User: The target is a DUF4219 domain-containing protein from Ophiocordyceps polyrhachis-furcata BCC 54312, possibly just one domain of it.

Target sequence: MGRDFEVSREKYSFAKLSGSGNYTHWALRMDSLLIREKLQGALGSIAHNKSEDALALIRLQLEDGPLTQIMHLRSAKEAWDKLKDLYNPGYAL

Starting nanobody, numbered sequentially along the chain: DVQLQASGGGSVQAGGSLRLSCVASQNISDFLFMGWYRQVPGSQRERVALINDDSTSYAGSVEGRFTISRDNAKNSIYLQMNNLKPEDSAVYYCRAISSSDYWGQGTQVTVSS

This is the structural model for those sequences.
């Protein structure tokens, strides 16, 4: 009995944030993950009660460079806003 | 179709250690992340530890005491739990996430003072 090379696999992943070069794609997929986890509200308020859960997922999807930039921040909102400020090539404050 | 088998729970005295194991029915490198969650009766499941390749994340209440790890060759993740406290008593669930959300059966951890 031969192997079926067309068999669908349960696979889902996206690249960790490495810098400005992949920020836009990373942010879209990270936002989608947070929505799937019902954590997107934590990006709107520092005091959100699920901020730690959202922050944990964000940190998990960062390469060491971006992680170092936000490792001292205590909320998902602060981390999200900092990453946008640092790495969004189209973003100007 | 993914199956997760968790094991290694039991009863220990406070200060003791346990190691949980979770075996997946497919290569764990195909998941976005895996992790451990725990639940006491009447409460929602809470995050304990997550792992994605070489990145890990812990709940504040367990950081420094628990260590998550993985072994791709055995399609397994582990939770080493040291310096256990009565508040760590819960059912522990293994989770894997990809295009779908997969949960294992629970394994009971009971820590007596």
């Amino acid at each position: 009995m031969g192997r079926d090379f067309e068999v669908s696999r349960e696979k889902y992943s996206f690249a960790k944030l490495s810098g400005s070069g992949n920020y836009t794609h990373w942010a879209l997929r990270m936002d989608s993950l947070l929505i799937r986890e019902k954590l997107q509200g934590a990006l709107g308020s520092i005091a959100h009660n699920k901020s730690e859960d959202a922050l944990a997922l964000i940190r998990l999807q960062l390469e060491d460079g971006p992680l170092t930039q936000i490792m001292h921040l205590r909320s998902a909102k602060e981390a999200w806003d900092k990453l946008k400020d640092l790495y969004n090539p189209g973003y100007a404050l | 179709d993914v199956q997760l088998q968790a094991s290694g729970g039991g009863s220990v005295q406070a200060g003791g250690s346990l190691r949980l194991s979770c075996v997946a029915s497919q290569n764990i490198s195909d998941f976005l992340f895996m992790g451990w969650y725990r639940q006491v009766p009447g409460s929602q499941r809470e995050r304990v530890a997550l792992i994605n390749d070489d990145s890990t994340s812990y709940a504040g209440s367990v950081e420094g005491r628990f260590t998550i790890s993985r072994d791709n060759a055995k399609n397994s993740i582990y939770l080493q739990m040291n310096n256990l406290k009565p508040e760590d008593s819960a059912v522990y669930y293994c989770r894997a996430i990809s295009s779908s959300d997969y949960w294992g059966q629970g394994t009971q951890v009971t820590v007596s003072s």

Reply: All structures and binding effects here come from a computer model, not from measurement.

User: The first step is D30→K, in the nanobody's CDR1. What happens?

Reply: Predicted binding is far weaker. D30 rests against target K11 and forms a backbone hydrogen bond with target Y12, while the variant cannot be placed reliably. A positive charge beside K11 may be repelled. The starting design remains the baseline.

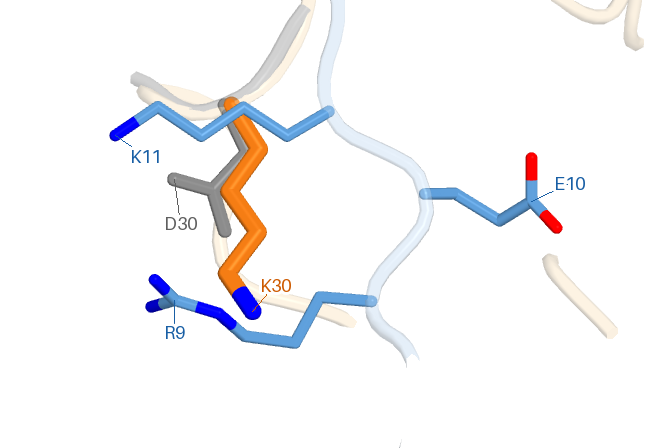
D30→K overlaid on the earlier pose near target E10 and K11, with the old side chain gray, the new one orange and target residues blue. These views use one predicted model apiece and draw its polar contacts as dashes; the text goes by what most predictions agree on, which may be fewer bonds.

User: What about L32→I + S98→K, in CDR1 and CDR3?

Reply: The pair ranks far worse, with no dependable pose. L32 lies against target Y12, F14 and L33, and the backbone of S98 hydrogen-bonds to target R36. Isoleucine's branching might fit poorly, or lysine might repel R36, but the effects cannot be separated.

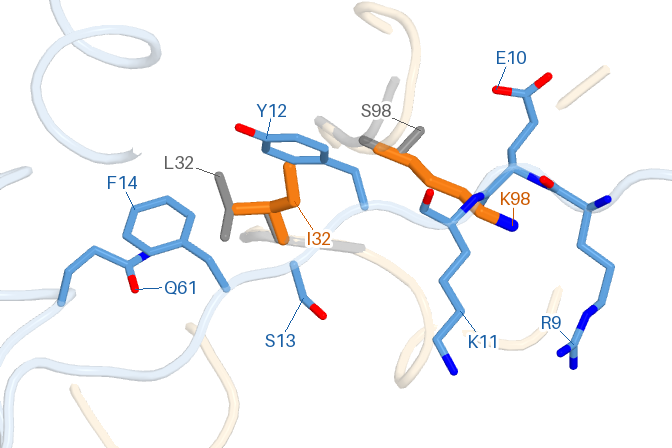
L32→I + S98→K overlaid on the earlier pose, with target E10, Y12 and F14.

User: And S100→H, in CDR3?

Reply: It is expected to hurt badly. The backbone of S100 hydrogen-bonds to target R36, and with histidine the model finds no convincing arrangement. The ring may be too bulky for this part of the loop.

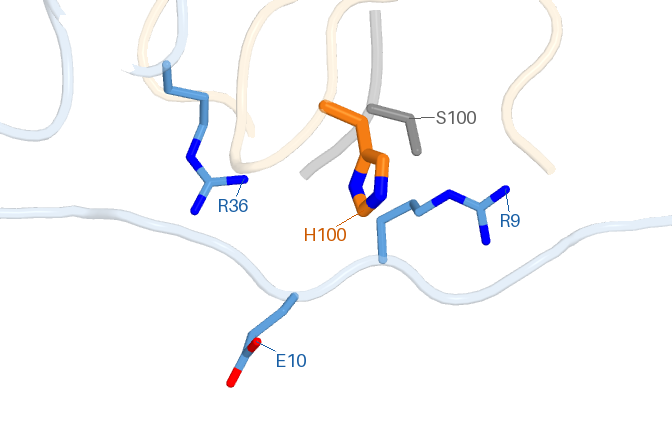
S100→H with target R9, E10 and R36.

User: How does S57→D fare in CDR2?

Reply: Computed binding goes up, and this becomes the baseline. Serine only grazes target A56 and L60, whereas aspartate settles against both. The closer fit may help, as may a negative charge on a helix that also carries target R59.

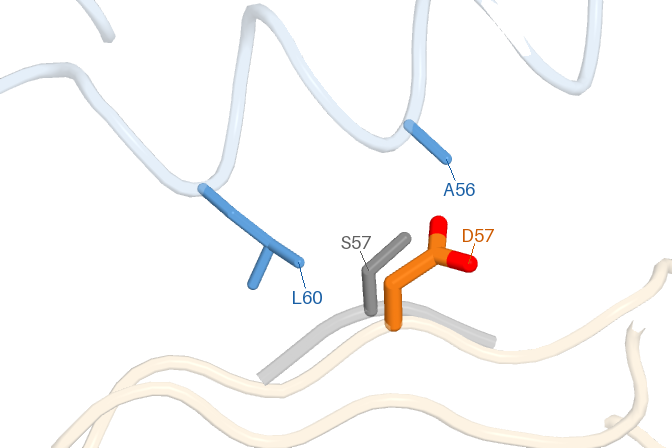
S57→D with target A56 and L60.

User: Next is S98→V + D101→Y, both in CDR3.

Reply: Together they are computed to be highly unfavorable, leaving no trustworthy pose. In the baseline, S98 bonds to target R36 through its backbone and D101 brushes the same arginine. Both replacements are larger and more hydrophobic, which may suit this charged area poorly, though either could be responsible.

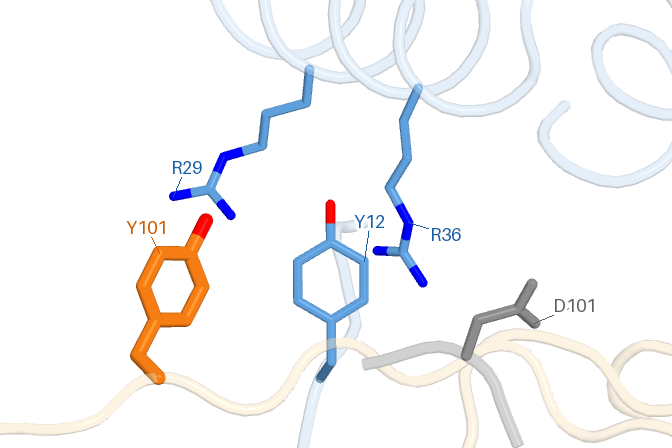
D101→Y overlaid on the earlier pose, with target Y12, R29 and R36.

User: What does S98→F + S99→R do in that loop?

Reply: Predicted binding is much weaker. Both new side chains lean on target Y12, and position 98 keeps its backbone bond to target R36, but the hydrogen bond from S99 to target E10 disappears. Binder V2 also loses E10, and binder D30 loses target K11 and Y12. The added bulk seems to displace neighboring contacts.

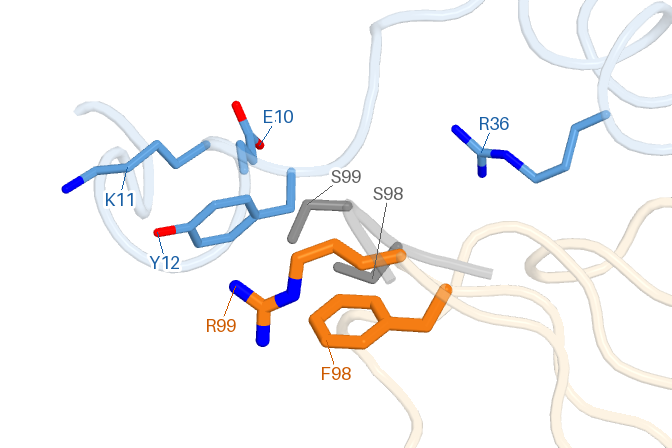
S98→F + S99→R with target E10, Y12 and R36.

User: And L32→M + N52→V, in CDR1 and CDR2?

Reply: This ranks far worse, and its placement is uncertain. L32 normally occupies the hydrophobic patch at target Y12, F14 and L33, while N52 hydrogen-bonds to target Q61 and the backbone of target L60. Valine cannot make those side-chain bonds and methionine has a different shape, so either could be at fault.

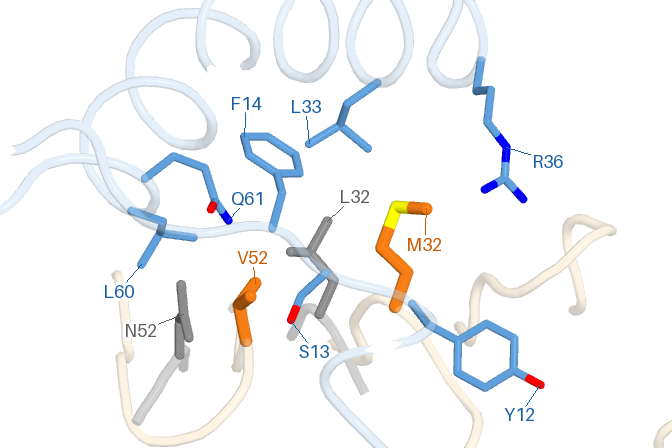
L32→M + N52→V with target Y12, F14, L60 and Q61.

User: What about R95→K, at the base of CDR3?

Reply: Computed binding drops sharply. R95 forms a salt bridge with target E37, but lysine pairs with target D53 in a different pose. Keeping the charge evidently does not preserve the binding arrangement, although the contacts do not show why it shifts.

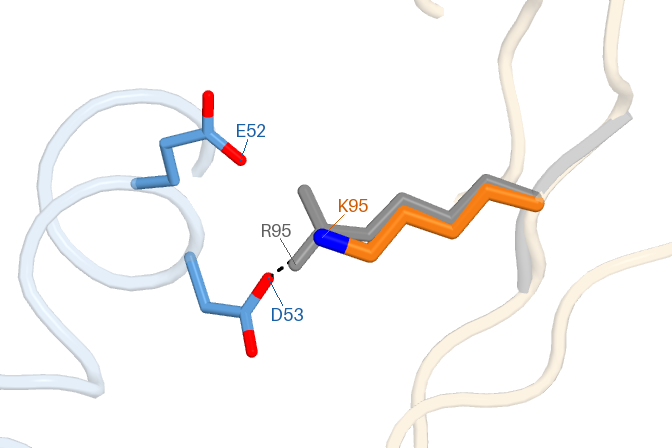
R95→K with target E52 and D53, the old binder overlaid on the new pose.

User: How about T56→V, in CDR2?

Reply: It ranks about the same, so the baseline stands. Threonine and valine are similar in shape, and each only skims target L60. Binder V2, D30 and N52 lose some packing, at no evident cost.

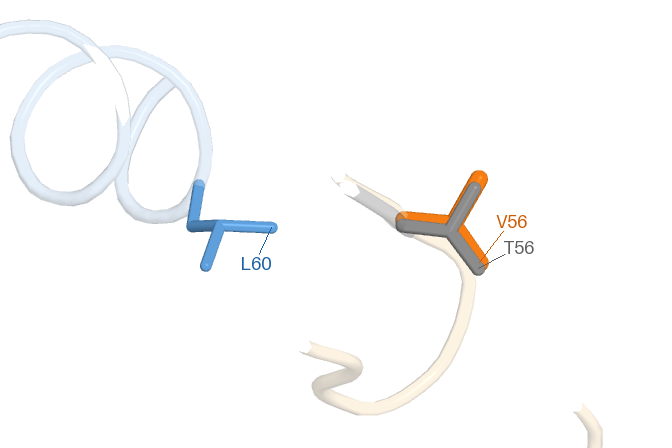
T56→V with target L60.

User: And N52→D, also in CDR2?

Reply: That is expected to hurt greatly, and no reliable pose emerges. The amide of N52 can donate a hydrogen bond to the backbone of target L60 and also bonds to target Q61. Aspartate cannot donate, and may put a charge where it is poorly tolerated.

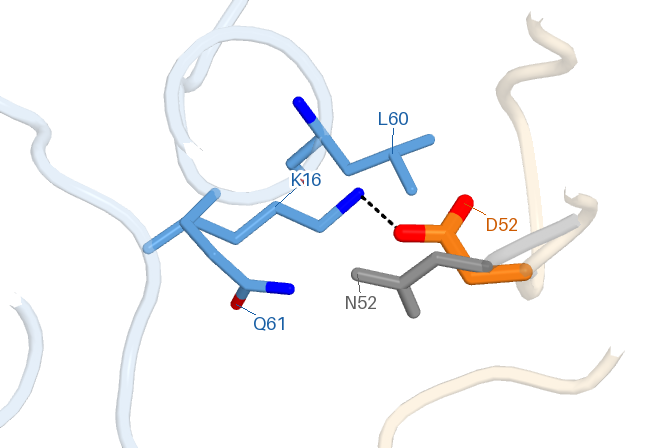
N52→D with target K16, L60 and Q61.

User: What comes of T56→S + S100→G, in CDR2 and CDR3?

Reply: Predicted binding is stronger, and both changes enter the baseline. Position 56 still hardly meets target L60. S100 has only glancing contact with target E10 and R36 by this point, whereas glycine makes a backbone hydrogen bond to R36. Binder N52 also gains a bond to target K16. Glycine's flexibility may let the loop settle, but neither change is tested alone.

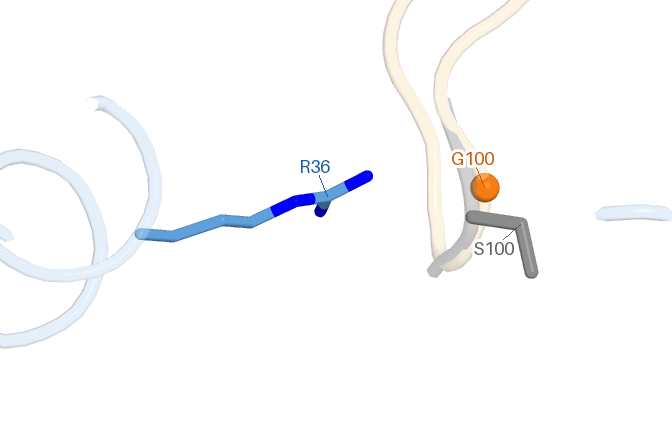
S100→G with target R36.

User: Next is S99→D, in CDR3.

Reply: Computed binding is essentially unchanged, and serine stays. Aspartate keeps the backbone bond to target R36 but loses the hydrogen bond to target E10, while binder D30 loses its backbone bond to target Y12. The contacts do not explain why these losses are tolerated.

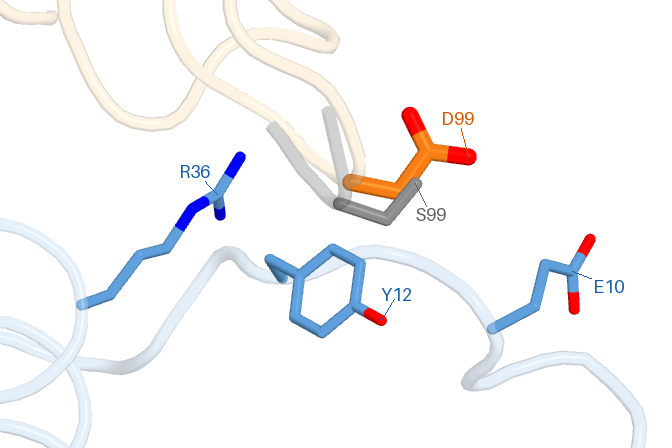
S99→D with target E10, Y12 and R36.

User: What happens with R95→L, at the base of CDR3?

Reply: It is computed to be favorable and joins the baseline. The salt bridge to target E37 goes, and leucine has no lasting target contact. Binder F31 and S98 now press against target E10, and binder F33 reaches target Q61, while CDR2 loses hydrogen bonds to target K16 and Q61. The benefit may be indirect, through how the loops sit. The bridge is dispensable, so its loss alone cannot explain the lysine result.

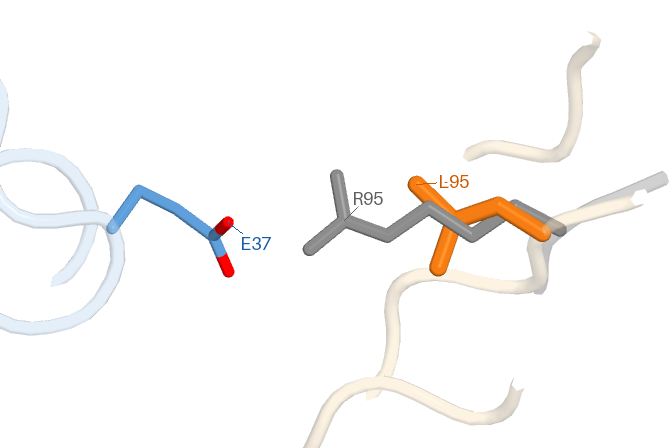
R95→L with target E37.

User: And S98→T, in CDR3?

Reply: It ranks worse. Threonine retains the backbone bond to target R36 but trades serine's hydrogen bond and packing with target E10 for contact with target Y12. Binder V2 and Q26 lose E10 too, despite gains at binder L32, F33 and N52. Even an extra methyl group may disturb the cluster around E10.

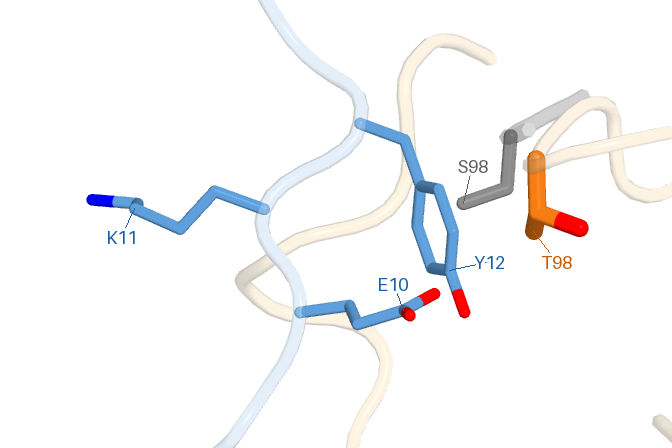
S98→T with target E10, K11 and Y12.

User: What about F33→G, in CDR1?

Reply: Predicted binding is far weaker, with no clear pose. The ring of F33 covers target L57, L60 and Q61. Glycine removes that hydrophobic cover and may also loosen the loop.

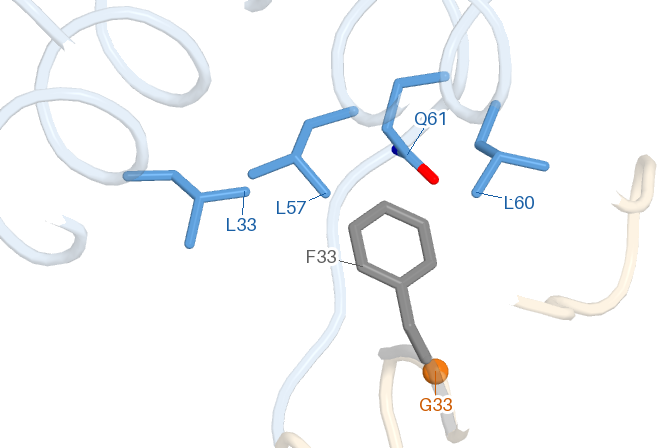
F33→G overlaid on the earlier pose, with target L57, L60 and Q61.

User: How does D57→F do in CDR2?

Reply: Computed binding falls steeply, and the variant has no dependable placement. In the current baseline, D57 lies against target A56 and L60 and also forms a salt bridge with target R59. Phenylalanine gives up that charge pairing and may be too large for the site.

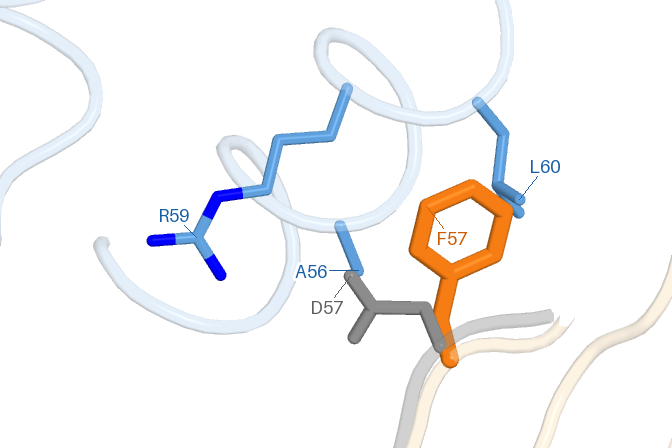
D57→F overlaid on the earlier pose, with target A56, R59 and L60.

User: And F33→K + L50→F, in CDR1 and CDR2?

Reply: The combination is expected to hurt severely, and the model cannot settle on a pose. Binder F33 and L50 both rest on target L60. Lysine brings charge to a hydrophobic patch and phenylalanine may crowd it, but their separate costs are unknown.

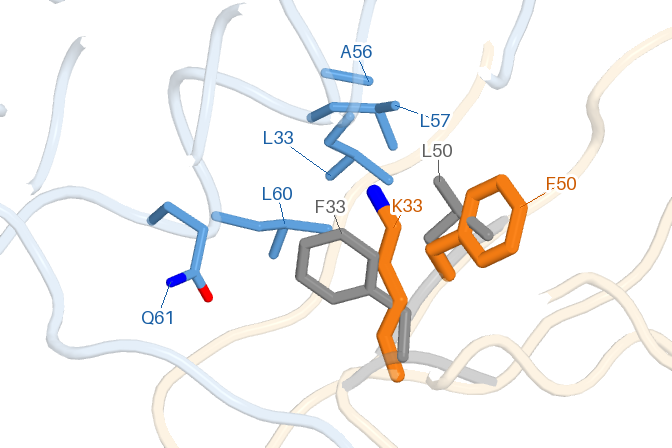
F33→K + L50→F overlaid on the earlier pose, with target L57, L60 and Q61.

User: What about S99→D + D101→S, in CDR3?

Reply: This is computed to be unfavorable. Position 99 keeps touching target Y12 but loses its hydrogen bonds to target E10 and R36. Position 101 swaps a salt bridge with R36 for a hydrogen bond to target E37, relieving a like-charge encounter there. Binder V2 and Q26 lose E10, despite new contacts from binder L32, F33 and Y37. S99→D alone was neutral on an earlier baseline, which hints that the bridge matters without proving it.

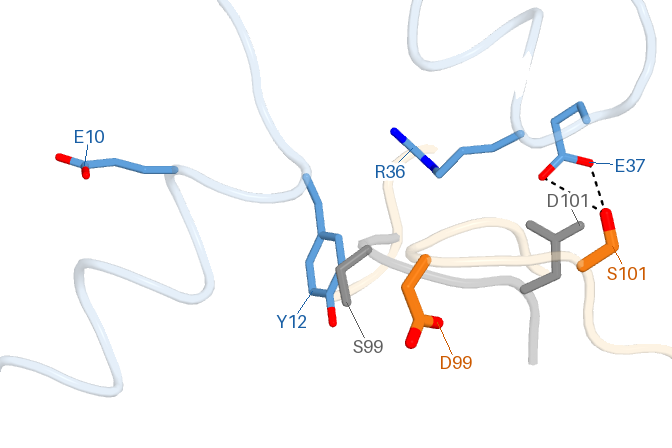
S99→D + D101→S with target E10, Y12, R36 and E37.

User: And L32→F, in CDR1?

Reply: It ranks far worse, without a credible pose. Leucine nestles among target Y12, F14 and L33 while its backbone bonds to Y12. A rigid aromatic ring probably fits that space poorly, and this time no second change clouds the result.

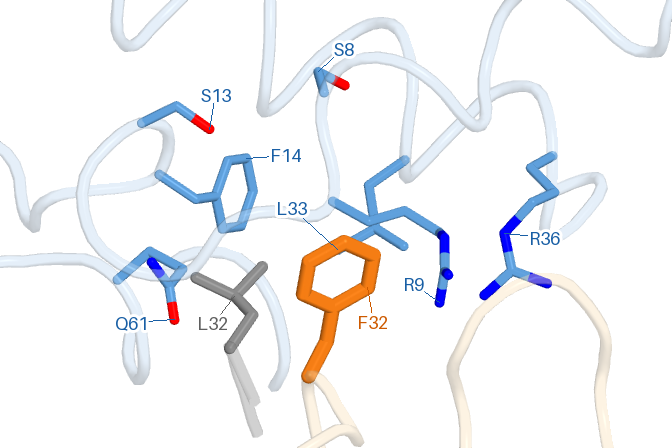
L32→F with target S13, F14 and L33.

User: Which design comes out best, and what does this target want?

Reply: The best carries T56→S + S57→D + R95→L + S100→G. Its predicted binding is far stronger than the start's, with a confidently modelled interface.

Final sequence: DVQLQASGGGSVQAGGSLRLSCVASQNISDFLFMGWYRQVPGSQRERVALINDDSSDYAGSVEGRFTISRDNAKNSIYLQMNNLKPEDSAVYYCLAISSGDYWGQGTQVTVSS

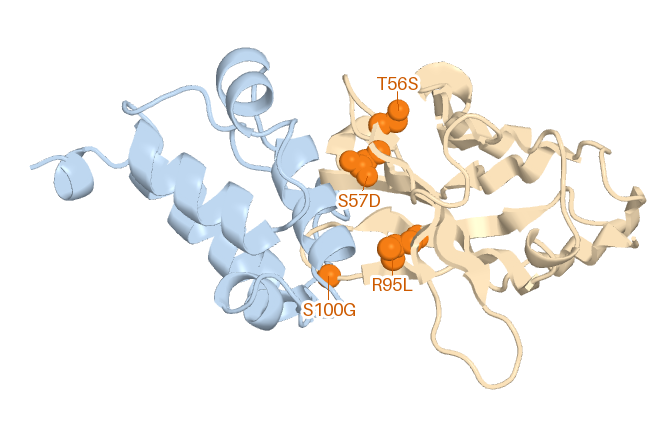
The final complex, with the target pale blue, the binder pale orange and side chains that differ from the start as orange spheres.

The predictions favor well-fitted hydrophobic contacts at two sites: binder L32 against target Y12, F14 and L33, and binder F33 and L50 around target L60. Along the helix bearing L60, they favor a neutral hydrogen-bond donor at binder 52 and aspartate at binder 57, which pairs with target R59. Binder R47 bridges to target D53 and binder D54 to target K16, though neither position is varied.

Around target E10 and R36, they favor small CDR3 residues: serine at 98, serine at 99, where aspartate is tolerated in one setting, and glycine at 100, beside the acidic D101. Binder V2, Q26, F31 and Y102 complete the cluster on E10. Leucine is preferred to a positive residue at binder 95, and binder 56 seems permissive.

On the binder, the predictions argue against lysine at 30 or 95, a negative charge at 52, removing the ring at 33, aromatic bulk at 32 or 57, and larger side chains at 98 or 100.